Side-chain changes in a minibinder for RecX

The target is the regulatory protein RecX from Bacteroidia, or possibly one domain of it: MDFKTALNKASSLCSRQEQCCFDIRKKLQKWNVLPDDQEKILDLLVQEKFIDESRFATSYVRDKFRFNNWGREKIRWQLKQKGISNENIDHALAQIDEDEYKKTLSSLLKKKKEQLKNTEFNKVKAALIRNAVSKGFEMDIIFPIVEQLLLKNQKN

The starting design is a minibinder of 67 residues: MSERDERDLERDNSRRLRERIAALERIIKELEGEDDPYFRPVRGRVMRYLMDVIEQLRRRERELRRR

The predicted pose of the binder on its target:
């Protein structure tokens, strides 16, 4: 694919949705764009603000938390694989409201607990922790919530 | 509350701590077998957290037995 065609196609993708350099580079490689042209295209897209990795990180965090219910650790891991800087990742993750974050996790775990109503108590606790960890939530937030959700069963 | 009632309560609390420790040890065993590609990178932190909780409970259980 020639330089002008690839630049126009990549610019169009950026206009429809926030993009990062890693994802656009993969598309340019798939389109058989020459390596020197790949770097020139990426430089232009960044210079012209078609790509802004702070903007990308913020959009990614919001979408993954709100629509996929991912915790901060899973979102961070994914953004690191895309080569996003720690500064941009930290800034984007800090925008998640802490109360909303805990409420989302608590709601997810309540639903999971209902699915496990005929399961042994210790297996329920392990399954809740496993489920929340696999979604990328932090143990220091998971453990107190799980303990609280199961507390009334132990007070009897 | 008599001394007898306090000692009975302490033995009950010590037993509950031992049961909680055993439950956490079983949870660690359940999680050791987890193969989810996302869980593997964080396994060490999860296990370290749970083992720290167990150690705190063991310390408290030892204190109750001595009294």

The site on RecX is mostly helical. Its nonpolar surface is formed by Ala126, Ile129, Val133, Met139 and Phe143, with the charged Lys125, Arg130, Asp140 and Glu147 alongside. Glu73, Lys74 and Trp77 join Ser134 and Gly136 in an adjoining patch. All structures and binding outcomes described here come from computed predictions of the interface, not from measurement.

The binder meets this site with two helices. On the first, Leu24, Ile27 and Leu31 lie against the target. On the second, Tyr38 occupies the patch around target Lys74, while Phe39, Val46, Tyr49, Leu50 and Val53 cover the stretch from target Val133 to Phe143. The binder's Arg20, Glu34 and Arg45 form salt bridges with the target's Glu147, Arg130 and Glu73, respectively. Each mutant is made from the best design so far and compared with it.

The first mutant, I27T, ranks higher than the starting design. Ile27, on the binder's first helix, touches target Lys125, Ala126 and Ile129, and the smaller threonine gives up Ile129. Elsewhere, binder Glu30 gains contact with target Lys123 and binder Leu31 with target Ala126, while binder Tyr38 loses target Trp77. A shorter side chain may let the next turn of the helix settle closer to RecX. The change is carried forward.

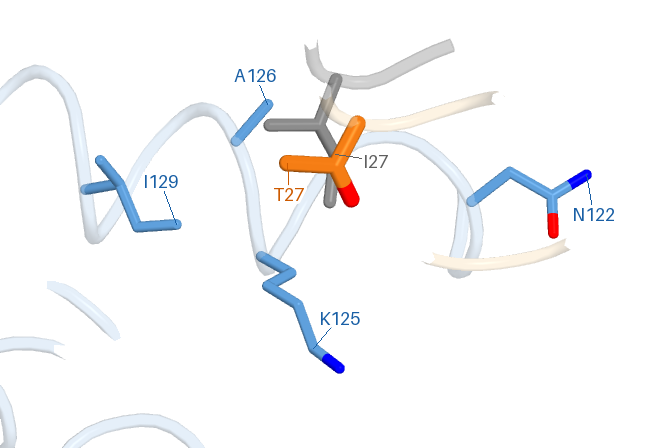
The I27T change near target Asn122, Lys125, Ala126 and Ile129, with the old side chain in gray, the new one in orange and target residues in blue. In every panel, a dashed line is a polar contact in that particular model; the discussion ignores those that don't recur across predictions.

F39I is predicted to destabilize the complex. Phe39, on the binder's second helix, rests on target Val133. Isoleucine keeps that contact and adds target Ser134, but the first helix sits differently: binder Glu30 and Leu31 both lose target Ala126, and new contacts elsewhere do not compensate. A branched side chain probably fills this space less well than a flat ring. Phe39 stays.

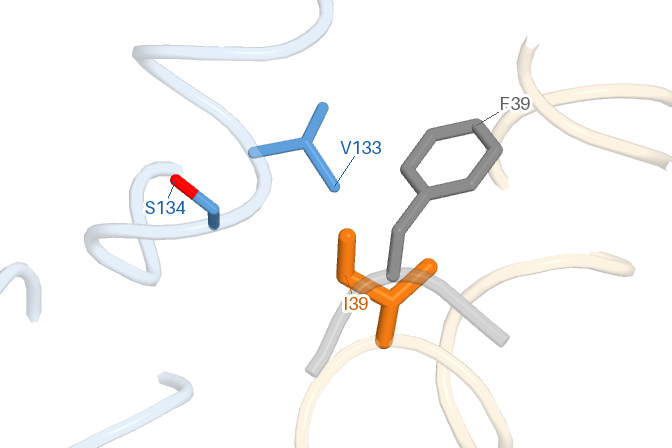
The F39I change beside target Val133 and Ser134.

At the same position, F39L is expected to hurt. Leucine touches target Val133 as phenylalanine does, yet binder Leu31 again loses target Ala126. Both aliphatic replacements disturb the same contact on the other helix, which suggests that the ring helps to position the binder as well as covering the target. The mutant is set aside.

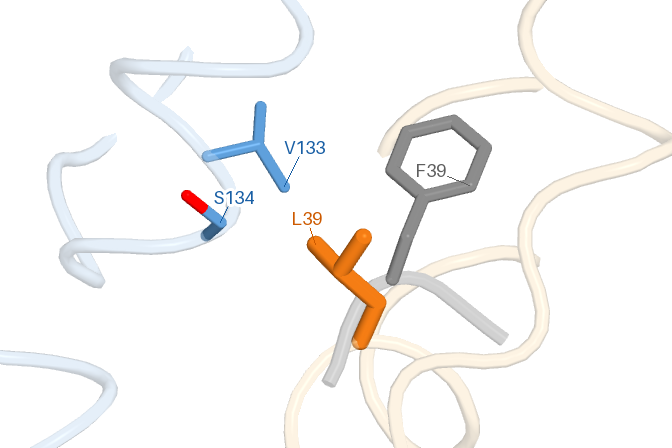
The F39L change, shown with target Val133 and Ser134.

With Y49N, predicted affinity decreases sharply. The binder's Tyr49 lies across target Met139, Asp140 and Phe143, where an aromatic ring is a natural partner for the methionine and phenylalanine side chains. The asparagine mutant cannot be placed reliably on RecX, so it has no new contacts to examine. Loss of the ring's broad face is the likely cause, and tyrosine is retained.

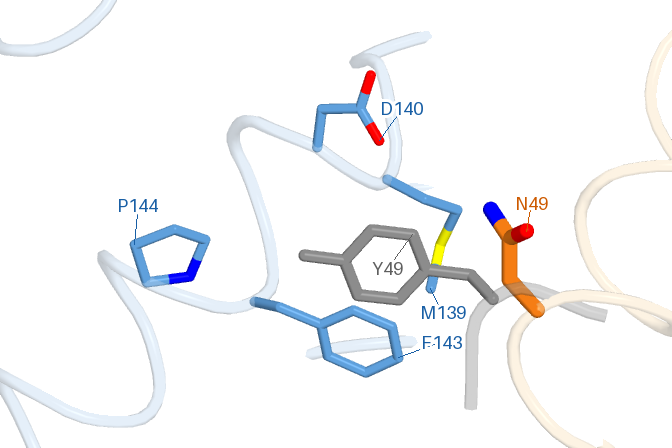
The Y49N change near target Met139, Asp140, Phe143 and Pro144.

Y49D is computed to be strongly unfavorable. Once more, the contacts of tyrosine give way to an uncertain binding arrangement. Aspartate lacks a ring, as asparagine does, and it would also bring a negative charge close to target Asp140. Repulsion may contribute, although the neutral asparagine shows that charge is not needed for a large predicted loss. The change is discarded.

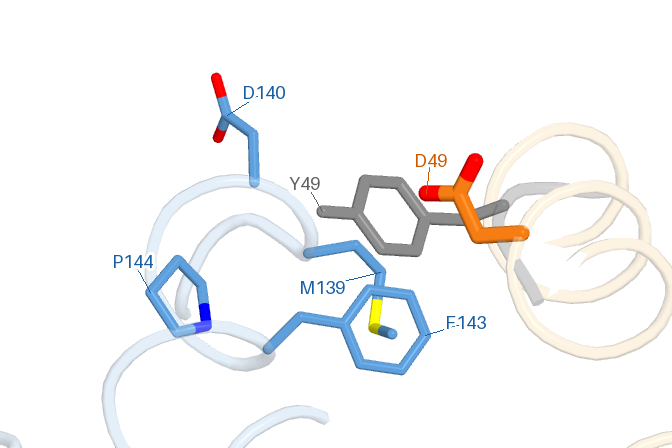
Target Met139, Asp140, Phe143 and Pro144 around the Y49D change.

The V46F mutant ranks far lower. Valine, on the binder's second helix, fits against target Val133 and Met139, whereas the mutant has no dependable orientation on the target. Phenylalanine is also hydrophobic but much larger, so it plausibly holds the two surfaces apart. Extra nonpolar area is useful only where there is room for it, and Val46 is kept.

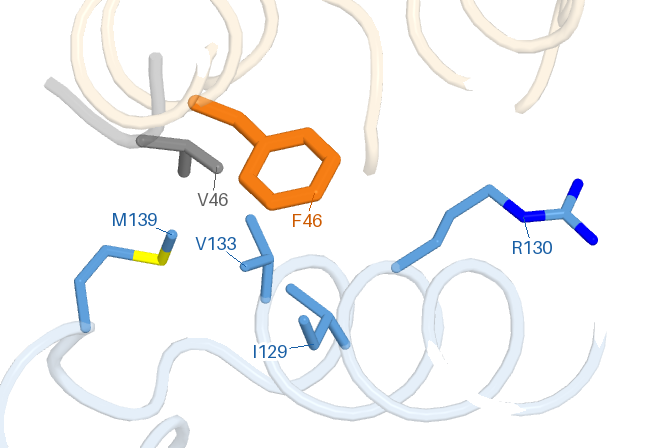
The V46F change among target Ile129, Arg130, Val133 and Met139.

E30M leaves predicted affinity essentially unchanged. Binder Glu30 lies against target Lys123 and Ala126, and methionine makes the same contacts. Although a lysine is nearby, the negative charge seems to matter little, perhaps because the contact is made by the carbon chain that both residues offer. With no clear gain, the change is not adopted.

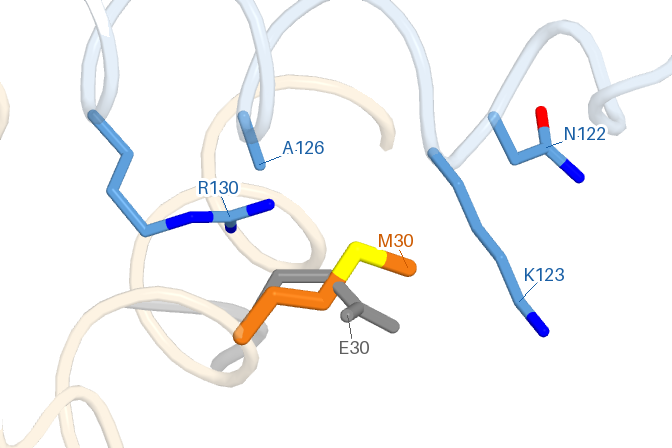
The E30M change with target Asn122, Lys123, Ala126 and Arg130.

Y49I is predicted to destabilize the complex severely. Isoleucine offers a nonpolar side chain in place of the ring that covers target Met139, Asp140 and Phe143, but no trustworthy model of the bound mutant emerges. Taken with asparagine and aspartate, this suggests that hydrophobicity alone is insufficient and that the position needs flatness or reach. The best design so far still carries only I27T.

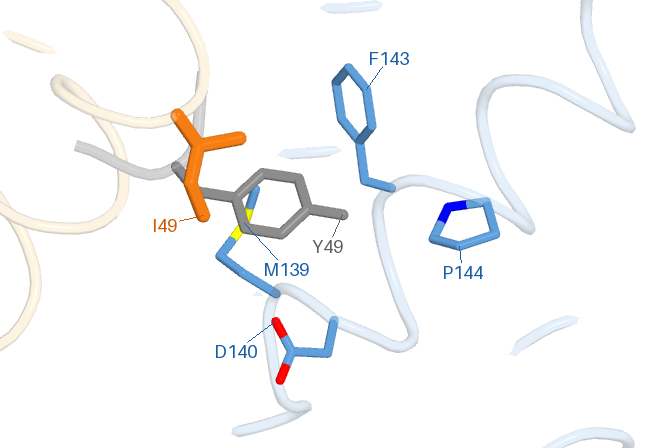
The Y49I change next to target Met139, Asp140, Phe143 and Pro144.

P41H is expected to help. Pro41, on the binder's second helix, has no consistent contact with RecX, while histidine reaches target Trp77. Binder Tyr38 also regains close contact with target Glu73 and Trp77. An imidazole ring is a suitable partner for the broad indole of tryptophan, and removing a proline may ease the helical backbone, though this mutant cannot separate the two effects. His41 joins Thr27 in the best design so far.

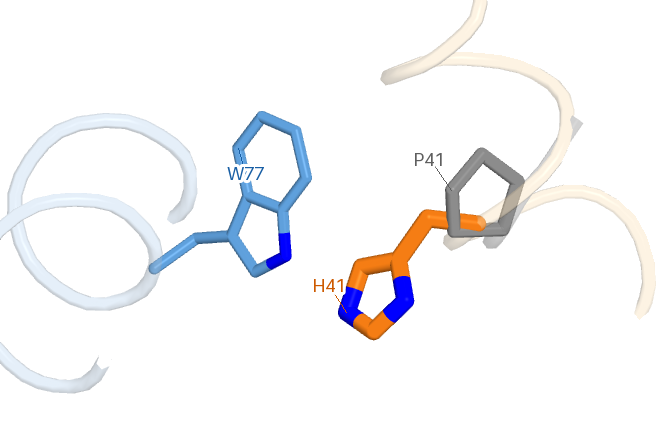
The P41H change beside target Trp77.

When Y38M is added, predicted affinity increases. Binder Tyr38 touches target Glu73, Lys74, Trp77, Ser134 and Gly136, and forms a hydrogen bond to the backbone of Lys74. Methionine keeps all these neighbors without the hydrogen bond, and Asp36 in the binder's loop now meets target Ser134. The flexible, nonpolar chain may conform to the patch well enough to outweigh the lost bond. Met38 is carried forward.

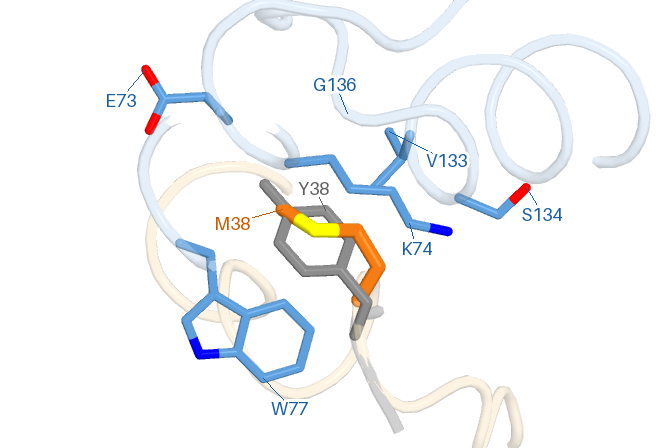
The Y38M change among target Glu73, Lys74, Trp77, Val133, Ser134 and Gly136.

F39W ranks lower. In the best design so far, binder Phe39 touches both Arg130 and Val133 of the target. Tryptophan retains only Val133, and binder Asp36 loses target Ser134. Since a larger aromatic residue and two smaller aliphatic ones all fall short, the position appears to favor the particular size and shape of phenylalanine, which remains in place.

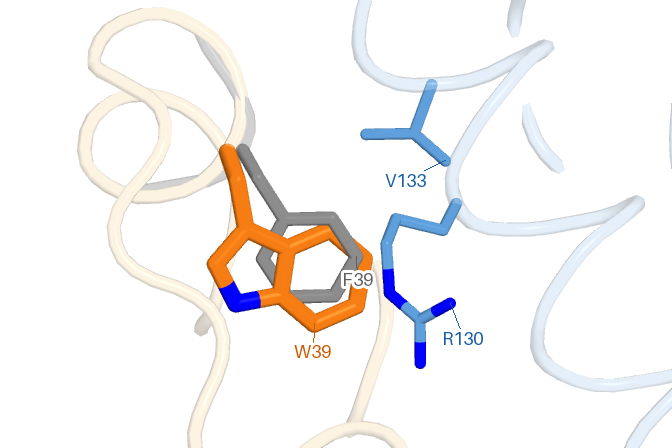
The F39W change near target Arg130 and Val133.

L50M is computed to be roughly neutral. Binder Leu50 sits against target Met139 and Phe143. Methionine keeps both and extends to target Ile129, which binder Leu31 now touches too. The added contacts bring no clear predicted benefit, so a longer list of neighbors need not mean a more stable complex. Leucine is retained.

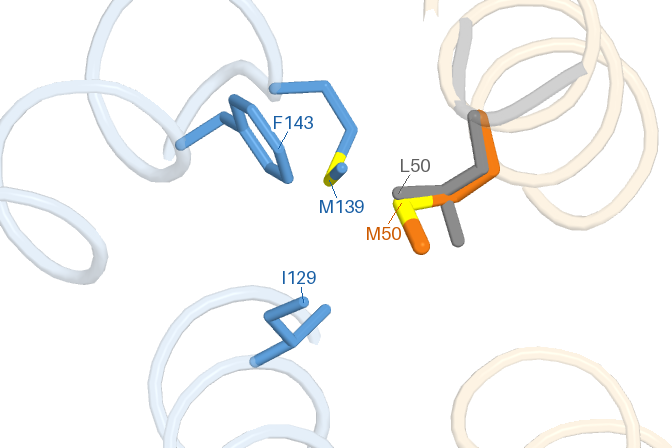
The L50M change with target Ile129, Met139 and Phe143.

M38Q is expected to hurt badly. Where binder Met38 fills the patch around target Lys74 and Trp77, glutamine only grazes Lys74 and Ser134. Its neighbors are affected as well, with binder His41 losing target Trp77 and binder Asp36 losing target Ser134, although binder Val42 gains target Val133. Glutamine resembles methionine in length and flexibility, so polarity is the probable difference: an amide is costly to remove from water unless it finds hydrogen-bonding partners. Met38 stays.

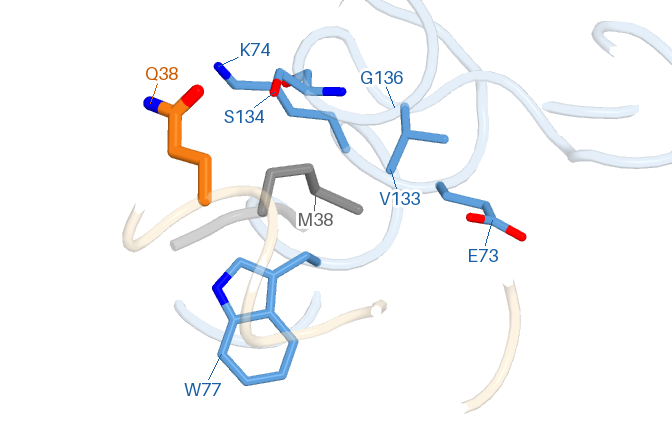
Target Glu73, Lys74, Trp77, Val133, Ser134 and Gly136 around the M38Q change.

The charge reversal E19K ranks about level with the best design so far. Neither glutamate nor lysine at this position on the binder's first helix makes a lasting contact with RecX. That is consistent with a side chain outside the interface, and the change is not kept.

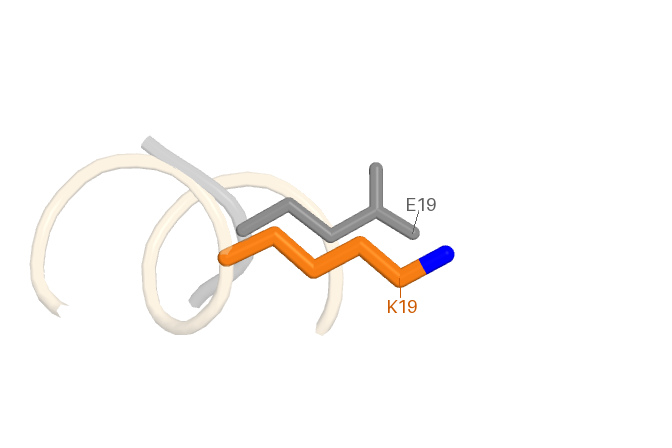
The E19K change, with no target residue close enough to be drawn.

Predicted affinity holds about steady with L50I. Isoleucine preserves leucine's contact with target Met139 but loses target Phe143, which binder Leu24, Tyr49 and Val53 still cover. Leucine, methionine and isoleucine thus fare alike, suggesting that a medium-sized nonpolar residue suffices here regardless of its branching. The design keeps Leu50.

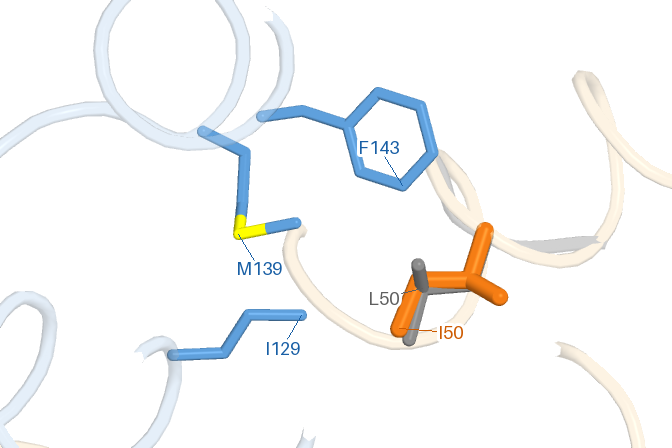
The L50I change near target Ile129, Met139 and Phe143.

Y49H is expected neither to help nor to hurt appreciably. Histidine covers target Met139, Asp140 and Phe143 as tyrosine does, and adds a hydrogen bond to Asp140. Of the replacements tried at this position, it alone has an aromatic ring and it alone is tolerated, which supports the inference that a flat ring is the important feature. The hydrogen bond may offset its smaller surface. Tyr49 remains.

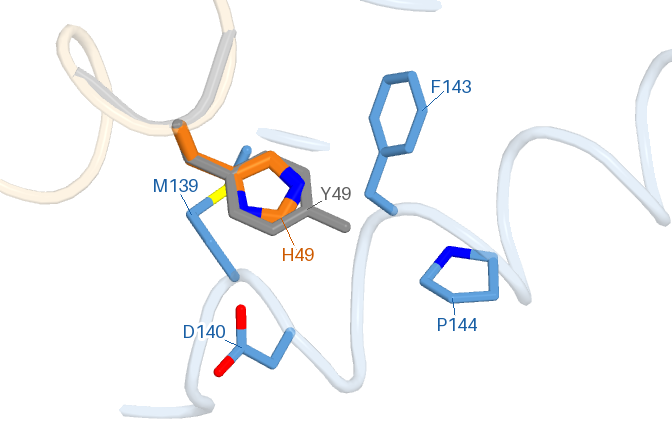
The Y49H change, shown with target Met139, Asp140, Phe143 and Pro144.

L31D is computed to be highly unfavorable. Binder Leu31 lies against target Ala126 and Arg130. Aspartate forms a salt bridge with Arg130 but loses Ala126, and the binder shifts on the target. Binder Leu24 moves from target Phe143 to Ala126 and Ile129, binder Ile21 takes its place, and binder Glu30 parts from target Lys123 and Ala126. The new ion pair apparently cannot replace the nonpolar contact that keeps the first helix in register, and the mutant is dropped.

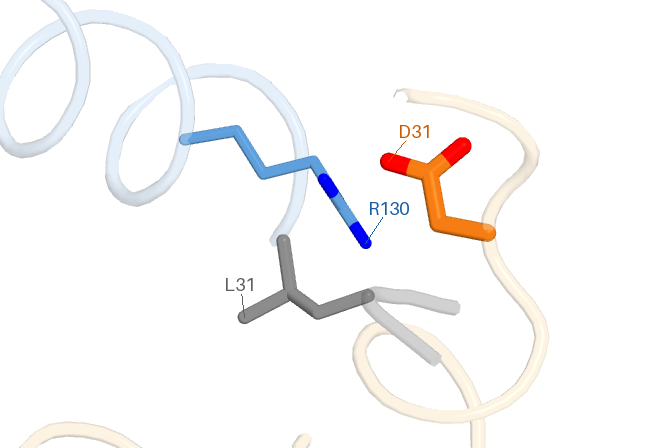
The L31D change beside target Arg130, with the old binder laid onto the new pose.

R26G makes little difference to the predicted stability of the complex. Binder Arg26 only brushes target Asn122, and glycine has no persistent contact with RecX. The arginine seems to contribute little to the interface. Glycine generally weakens helices, but no clear penalty appears in this comparison. The change is not adopted.

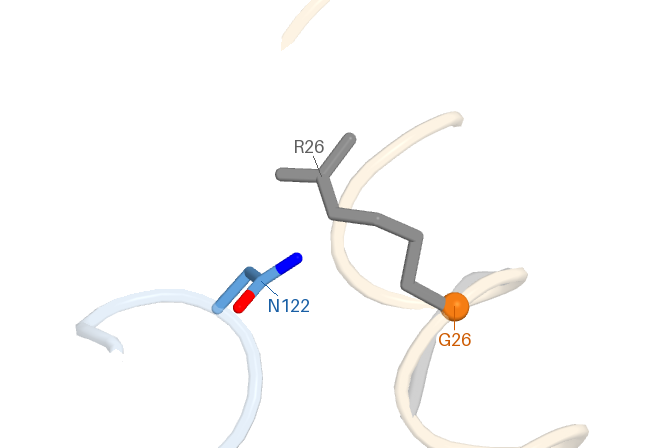
The R26G change near target Asn122.

The best design overall combines I27T, Y38M and P41H: MSERDERDLERDNSRRLRERIAALERTIKELEGEDDPMFRHVRGRVMRYLMDVIEQLRRRERELRRR

It ranks far higher than the starting design, and its interface is predicted with confidence.

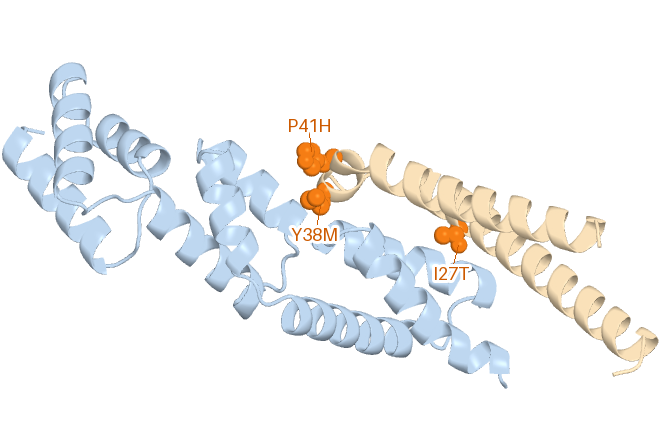
The whole final complex, with the target in pale blue, the binder in pale orange and the side chains changed by I27T, Y38M and P41H as orange spheres.

The predictions favor a binder that covers the nonpolar surface of RecX with closely fitted side chains, and binder positions 31, 38, 39, 46 and 49 appear to carry the interface. They favor leucine at 31 against target Ala126 and Arg130, flexible and nonpolar methionine at 38 beside target Lys74 and Trp77, and phenylalanine at 39 on target Val133. Position 46 suits a compact valine, and position 49 a flat ring, either tyrosine or histidine, over target Met139 and Phe143. Threonine at 27 and histidine at 41, the latter reaching target Trp77, are expected to add stability.

Binder position 50 accepts several medium-sized nonpolar residues, and positions 19, 26 and 30 tolerate the replacements tried. The salt bridges from binder Arg20, Glu34 and Arg45 persist, although no mutant tests their value. What the predictions disfavor is a negative charge at 31, a polar amide at 38, an aliphatic residue or larger ring at 39, a bulky ring at 46 and loss of the ring at 49.